The target is an HTH merR-type domain-containing protein from Paenibacillus.

Target sequence: MAWLSVADVSDRAGIPPETVRRYITRHSLHLQVKKGHKSYSIAENCIPVFIQIRTLYAAGKTAEDVETELLRSGRPTIISVNADGESVNVNVIENLAVLDTKMNAIMTMLMNVDERLKEGEKNRSEMNENIKDICEQVMNVHKEVATATEQFQEIQKNQKETRDQLVEIVSRIETHGKRRGLLEWFKR

Starting minibinder: SSDLTKRAKKLIKVIMKKPDDPQEAFRLLFRLALRMAGDPEVQKAVTKAMKKAFKKIMKKIAANAQ

This is the structural model for those sequences.
Amino acid sequence: MAWLSVADVSDRAGIPPETVRRYITRHSLHLQVKKGHKSYSIAENCIPVFIQIRTLYAAGKTAEDVETELLRSGRPTIISVNADGESVNVNVIENLAVLDTKMNAIMTMLMNVDERLKEGEKNRSEMNENIKDICEQVMNVHKEVATATEQFQEIQKNQKETRDQLVEIVSRIETHGKRRGLLEWFKR
Amino acid sequence: SSDLTKRAKKLIKVIMKKPDDPQEAFRLLFRLALRMAGDPEVQKAVTKAMKKAFKKIMKKIAANAQ
């Protein structure tokens, strides 16, 4: 994944640099951005999001409306909160995409139930069964979200432990290299 | 909390201020939860808001059933 400067995003999206910075400040939940000391590194795949933000503002939307529309129209993506901007495990992303699809289906079913009720549906027994099924599905999706959150936290913990183990291994290699040339060890 | 945590909590409030469509609110909250999966504080806040939105959905369905 390529990381762009504000100037790069400005050039590619056709948006003034100060406006790019303003969008980062206001809409950071929807942008994969690394903040350095006085600079931003923006993921290349955010270019369409910047263009969408500009289009929504040009249509007269408020910042709040832009925020909700970015949630509504965007695909489910985990915005990494670690400082490195490392990609999330592919299996976690795929599982969350499946959960998003299931939730959209449940919401569609709820809208269909609501529409039938507004049209004066005559079969209360069928509606009660549909409502029960929807309640069960929502509760199951809620449990799945909780499980996915726990799994994500466990993955982050394991990644930290692996990183800590690698740091220790490197330290041992450096100590071993102090006794012998480390380069000679790798020449085999 | 981080700046992203603060912004997520503010967005929850924005979503909940538009009560006319609790199904839409629930959908948006769920997507926010997915985006902020790595933030336990946001997960707690979003879950609480989702429960409120879901209660509103069920109340609306129950009212229409009468």
């Amino acid at each position: 994944m390529a990381w762009l400067s504000v100037a790069d995003v400005s050039d590619r999206a056709g948006i003034p640099p100060e406006t790019v910075r303003r969008y980062i400040t206001r809409h950071s939940l929807h942008l994969q951005v690394k903040k350095g000391h006085k600079s931003y590194s923006i993921a290349e795949n955010c270019i369409p999001v910047f263009i969408q933000i500009r289009t929504l503002y040009a249509a007269g939307k408020t910042a709040e409306d832009v925020e909700t529309e970015l949630l509504r129209s965007g695909r489910p993506t985990i915005i990494s909160v670690n400082a490195d901007g490392e990609s999330v495990n592919v299996n976690v992303i795929e599982n969350l995409a499946v959960l998003d699809t299931k939730m959209n289906a449940i919401m569609t079913m709820l809208m269909n139930v609501d529409e039938r009720l507004k049209e004066g549906e005559k079969n209360r027994s069928e509606m009660n069964e549909n409502i029960k099924d929807i309640c069960e599905q929502v509760m199951n999706v809620h449990k799945e979200v909780a499980t996915a959150t726990e799994q994500f936290q466990e993955i982050q913990k394991n990644q930290k432990e692996t990183r800590d183990q690698l740091v220790e291994i490197v330290s041992r290699i450096e100590t071993h290299g102090k006794r012998r040339g480390l380069l000679e060890w790798f020449k085999r | 909390s981080s700046d992203l945590t603060k912004r997520a909590k503010k967005l929850i409030k924005v979503i909940m201020k538009k009560p006319d469509d609790p199904q839409e609110a629930f959908r948006l909250l769920f997507r926010l939860a997915l985006r902020m999966a790595g933030d336990p504080e946001v997960q707690k806040a979003v879950t609480k808001a989702m429960k409120k939105a879901f209660k509103k959905i069920m109340k609306k369905i129950a009212a229409n059933a009468q």

All structures and binding outcomes here were computed, not measured in an experiment.

The first variant changed the binder's Lys18 to Arg, Arg35 to Gln and Ala65 to Gly. On the target, Lys18 paired with Asp65, Arg35 held His30 and Ile79, and Ala65 grazed Leu117 and Arg124. Predicted binding was worse than for the starting design, which was kept. Arg18 preserved the salt bridge, but Gln35 traded its partners for the backbone of target Leu29, making it the likeliest cause.

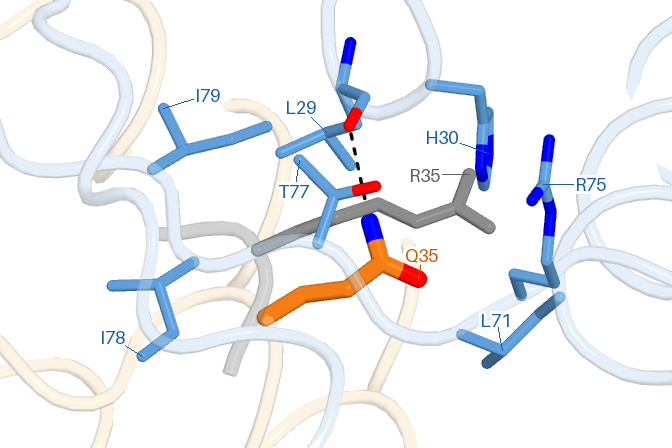
Arg35 to Gln, with the old side chain gray, the new one orange and target residues, including His30 and Ile79, blue. Throughout, dashed lines are the polar contacts of just the one model drawn; the text counts only contacts that most of the models share.

Next came Ile15 to Thr and Leu34 to Phe. Ile15 brushed target Thr68 and Leu71, while Leu34, in the second helix, lay against target Pro76, Leu96 and Asp100. The pair likely disfavored complex formation and was dropped. Thr15 made no lasting contact, and Phe34 shifted toward target Val145 and Ala148, perhaps because its ring fitted the original spot poorly.

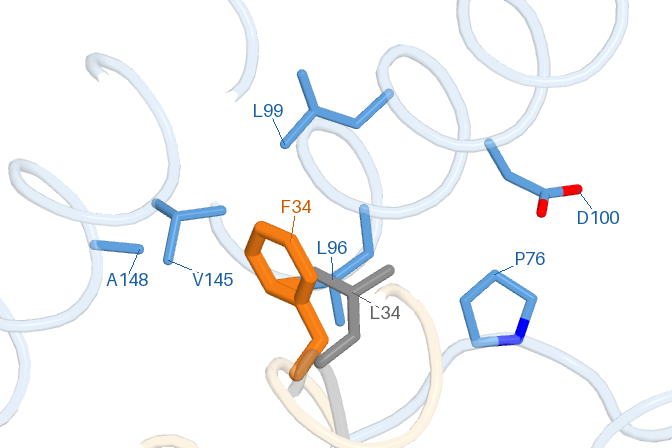
Leu34 to Phe among target Pro76, Leu96, Asp100 and Val145.

Another variant combined Arg7 to Gln, Leu32 to Ile and Phe54 to Val. On the target, Arg7 bonded to the Thr25 backbone, Leu32 touched Leu71, and Phe54 covered Cys135 and Val138. The binder lost predicted affinity. Gln7 and Ile32 kept those partners, but Val54 hardly reached the target, suggesting that the third helix needed a larger side chain there.

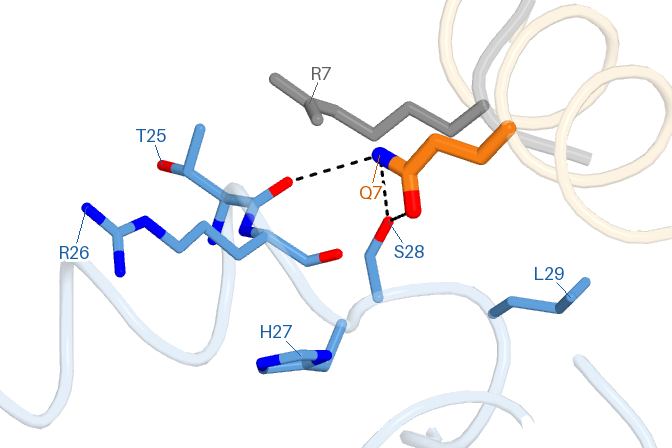
Arg7 to Gln beside target Thr25, Ser28 and Leu29.

Arg31 to Met and Leu32 to Met altered neighbors resting on target Leu71. Arg31 also formed a salt bridge with target Asp100 and hydrogen bonds to the target backbone at Leu71, Arg72 and Gly74. Against the best design so far, modelled binding was worse. Both methionines still touched Leu71, so the missing polar network probably mattered more.

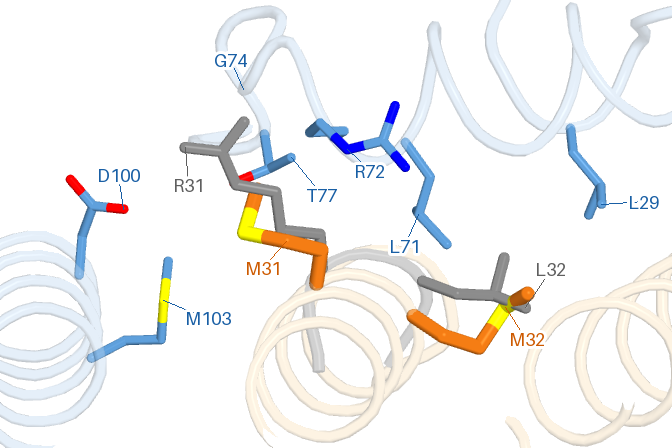
Arg31 to Met and Leu32 to Met near target Leu71 and Asp100.

In the first helix, Arg7 to Gln was paired with Leu11 to Arg. Both original residues touched target Leu29, and Leu11 also met target Glu67 and Leu71. The changes were predicted to disfavor the complex. Arg11 gained salt bridges to target Glu64 and Glu67, but binder Val14 lost contact with Glu64. Such charge pairs may not repay the cost of shedding water.

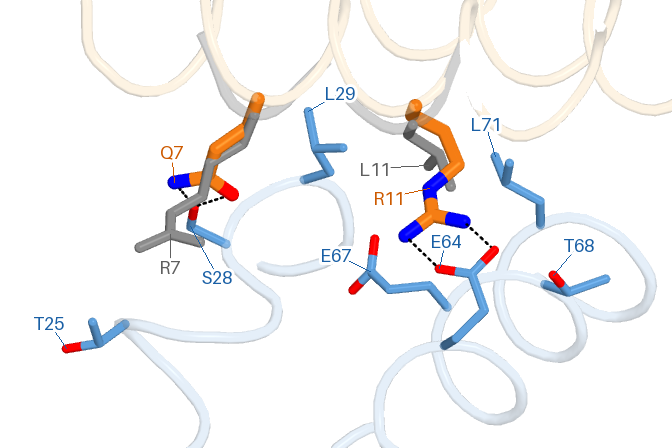
Leu11 to Arg and Arg7 to Gln with target Ser28, Leu29, Glu64 and Glu67.

Arg35 to Ile came with Ile61 to Met. Arg35 had hydrogen-bonded to target His30, and Ile61 sat against target Leu117 and Ile131. Predicted affinity fell sharply. The binder could not be placed reliably, so no new contacts explained the drop, though isoleucine cannot replace arginine's side-chain hydrogen bonds.

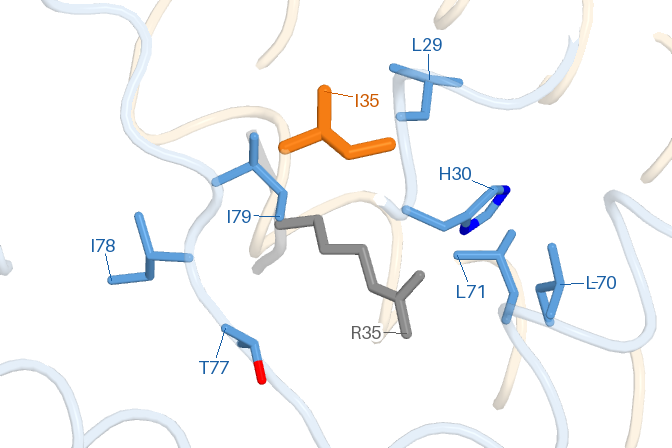
Arg35 to Ile, overlaid on the earlier design's pose, near target His30 and Ile79.

Ala65 to Asp changed a residue near the binder's end that only skimmed target Leu117 and Arg124. Computed binding was about equal to that of the starting design, which stayed. Asp65 formed a salt bridge with Arg124, but lost hydrophobic contacts elsewhere may have offset it.

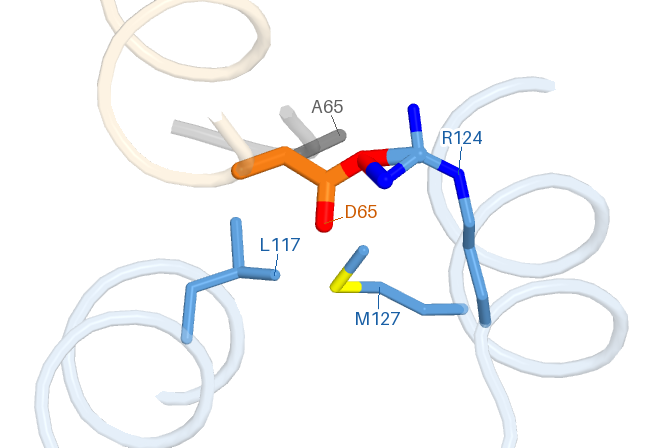
Ala65 to Asp beside target Leu117 and Arg124.

Ile15 to Pro, Arg35 to His and Lys51 to Glu followed. Of these residues, only Arg35 had engaged the target firmly, at His30 and Ile79. The combination was expected to disfavor complex formation strongly, and no trustworthy arrangement emerged. Losing the arginine or putting proline into the first helix could each have contributed.

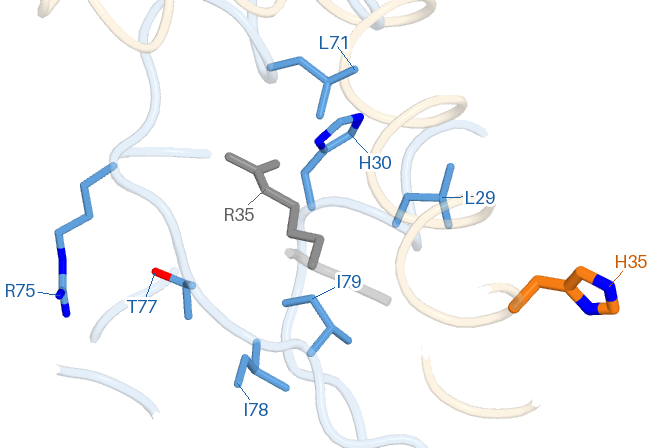
Arg35 to His, overlaid on the earlier design's pose, near target His30 and Ile79.

The next variant changed Gln23 to Phe and Ala37 to Tyr. Gln23 lightly touched the target helix around Leu110 and Met111, while Ala37, in a loop, met target Ile78. The binder gained predicted affinity, and both changes were carried forward. Phe23 settled against target Leu110, Met111 and Asp114. Tyr37 spread across target Ile78, Val92, Leu96, Ala148 and Phe152 and added hydrogen bonds. Both plausibly buried more hydrophobic surface, though their effects were not separated.

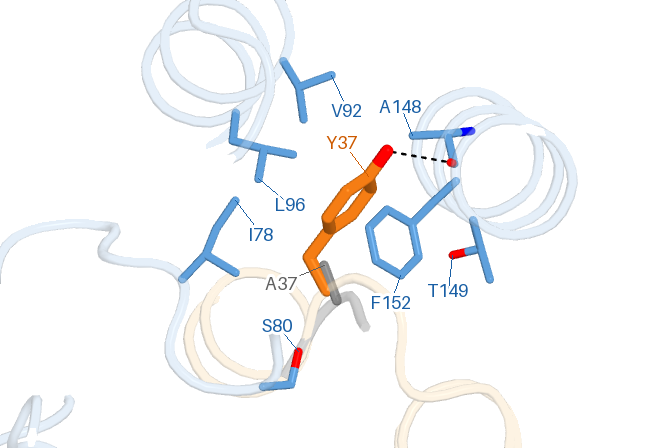
Ala37 to Tyr among target Ile78, Leu96, Ala148 and Phe152.

Tyr37 to Ile then replaced the ring that covered this patch and bonded to the backbone of target Ala148. Modelled binding was better, making this the best design so far. Ile37 kept most of the hydrophobic partners and added target Thr149, without the hydrogen bonds. A compact nonpolar fit apparently mattered more here.

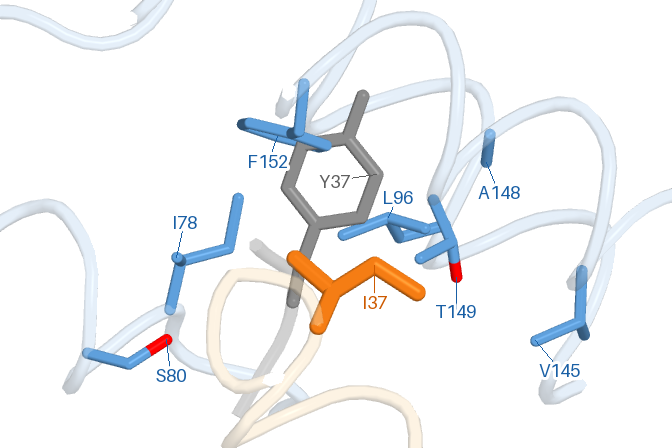
Tyr37 to Ile among target Ile78, Leu96, Thr149 and Phe152.

Glu24 to Asn and Met36 to Phe changed residues that paired with target Arg72 and touched target Leu29, respectively. Together they likely disfavored the complex and were set aside. Phe36 added target Ile79, but Asn24 had no stable partner, so the lost salt bridge was a plausible cost.

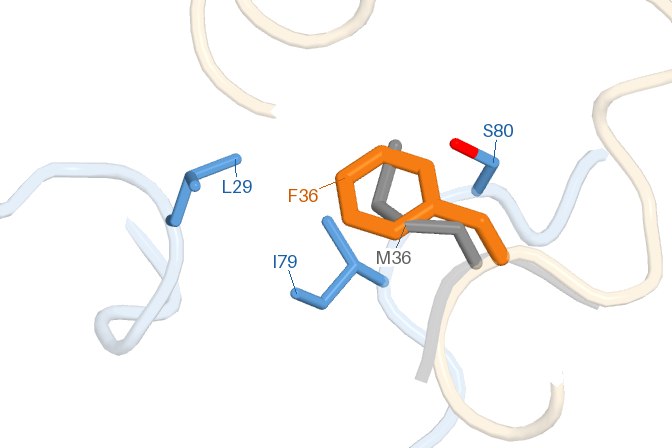
Met36 to Phe near target Leu29 and Ile79.

Arg31 to Thr was tried with Asn64 to Tyr. Arg31 linked target Asp100 to the target backbone around Arg72, and Asn64 hydrogen-bonded to target Asp114. The variant lost a great deal of predicted affinity. Thr31 still bonded to Asp100 but lacked the salt bridge and backbone bonds, while Tyr64 gave up Asp114. Either polar loss could have hurt.

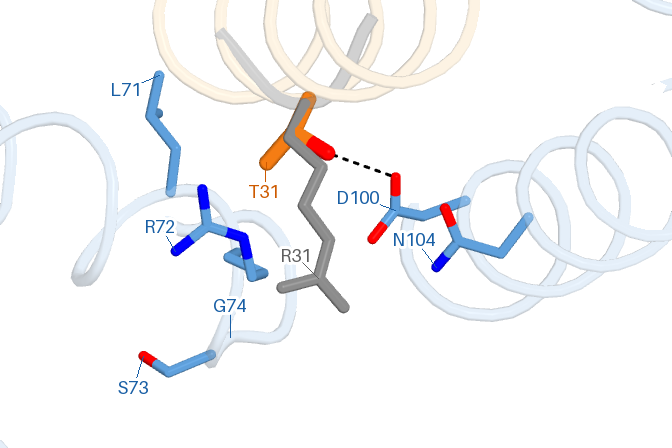
Arg31 to Thr with target Leu71, Arg72, Gly74 and Asp100.

Gly38 to Ala added a methyl group to a loop residue whose backbone bonded to target Ser80. Predicted binding was roughly equivalent to that of the best design so far, and glycine stayed. Ala38 touched target Phe152 instead, apparently an even trade.

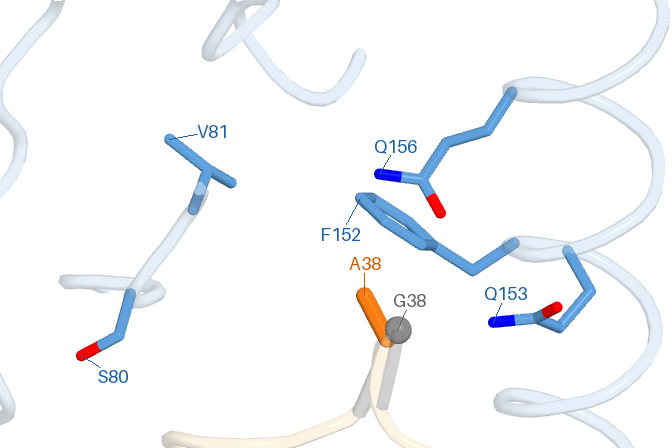
Gly38 to Ala near target Ser80 and Phe152.

Leu11 to Gln, Phe23 to Asp and Arg31 to Ala came together. On the target, Leu11 touched Leu29 and Glu67, Phe23 covered Leu110, Met111 and Asp114, and Arg31 held Asp100. The changes were predicted to disfavor binding heavily. With no dependable model of the complex, the cause remained uncertain, but they removed both hydrophobic surface and the arginine's network.

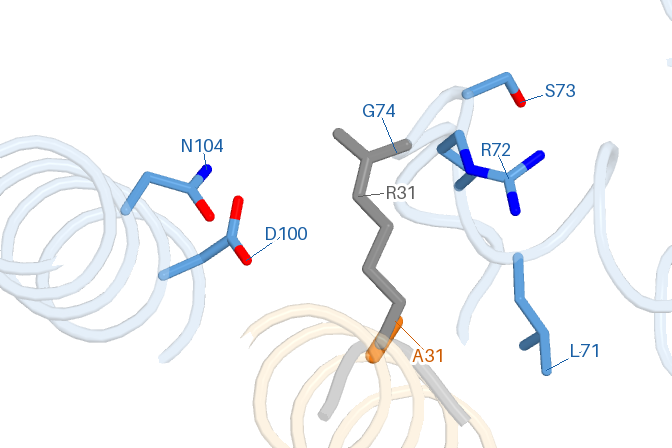
Arg31 to Ala with target Leu71, Arg72 and Asp100.

In the second helix, Arg27 to Phe accompanied Leu34 to Tyr. Arg27 touched target Met107 and bonded to target Thr108, while Leu34 lay on target Leu96 and Asp100. Computed affinity dropped steeply. Phe27 contacted target Met103, Asn104 and Met107, and Tyr34 bonded to the backbone of target Pro76. However, binder Phe23, Phe26 and Arg35 lost contacts, suggesting that the new rings displaced their neighbors.

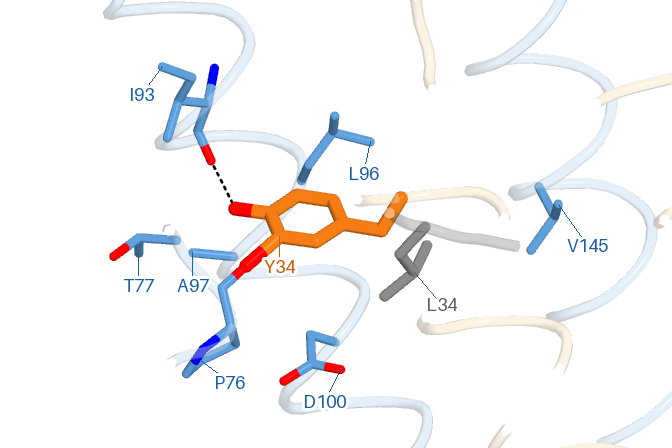
Leu34 to Tyr among target Pro76, Thr77, Leu96 and Asp100.

Leu4 to Arg and Leu11 to Met changed first-helix residues that both leaned on target Leu29. Against the best design so far, predicted binding was worse. Arg4 turned to target Ser80 and Asn82, and Met11 lay on target Glu67, Thr68 and Leu71. Neither retained Leu29, which may have loosened this hydrophobic cluster.

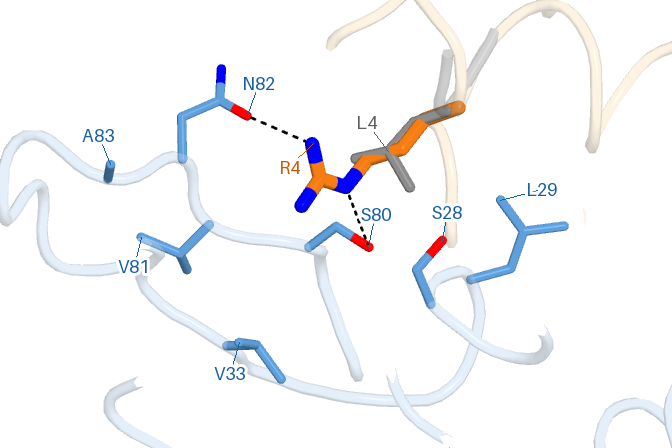
Leu4 to Arg near target Leu29, Ser80 and Asn82.

Arg7 to Gln was combined with Phe26 to Tyr and Ala33 to Tyr. Arg7 bonded to target Thr25, Arg26 and Ser28, Phe26 rested on target Met103 and Met107, and Ala33 had no consistent partner. The changes likely favored complex formation and were kept. Gln7 bonded to Thr25 and Ser28, Tyr26 held both methionines while adding a hydrogen bond to target His142, and Tyr33 reached target Val145. Since Gln7 had also appeared in variants predicted to be weaker, the tyrosines seemed the likelier contributors, though none was tested alone.

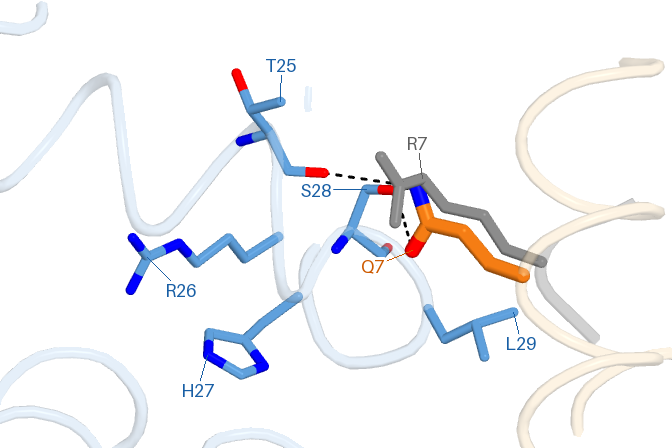
Arg7 to Gln beside target Thr25, Arg26 and Ser28.

That variant was the best overall, with far better predicted binding than the start and a confidently modelled interface. It carried Gln7, Phe23, Tyr26, Tyr33 and Ile37.

Final design: SSDLTKQAKKLIKVIMKKPDDPFEAYRLLFRLYLRMIGDPEVQKAVTKAMKKAFKKIMKKIAANAQ

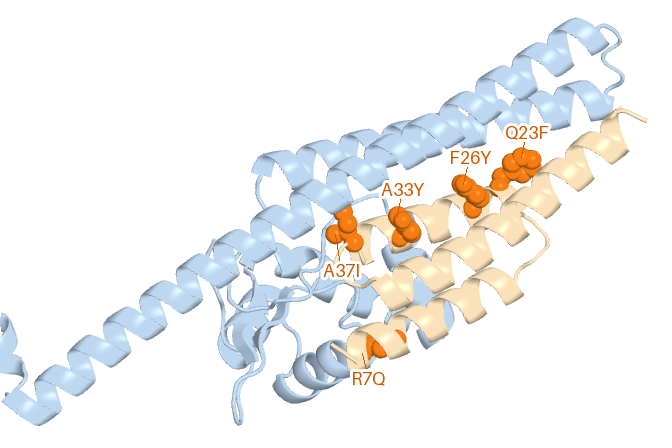
The final complex, with the target pale blue, the binder pale orange and side chains that differ from the start as orange spheres.

Overall, the predictions favored a second helix that combined polar anchors with hydrophobic cover. The anchors were Arg31, facing target Asp100 and nearby backbone, Arg35 at target His30, and probably Glu24 opposite target Arg72. Aromatic residues at binder positions 23, 26, 30 and 33 covered the target's Met103 to Met111 stretch and its His142 and Val145. The clearest single preference was isoleucine over tyrosine at position 37, against target Ile78, Leu96 and Phe152. On the flanks, the favored designs kept Leu4 and Leu11 on target Leu29, Phe54 on target Cys135 and Asn64 at target Asp114.

The predictions argued against replacing either anchoring arginine, putting a ring at position 34 or shrinking Phe54, although that evidence came from combined changes. New salt bridges brought no predicted gain when existing packing was lost along the way.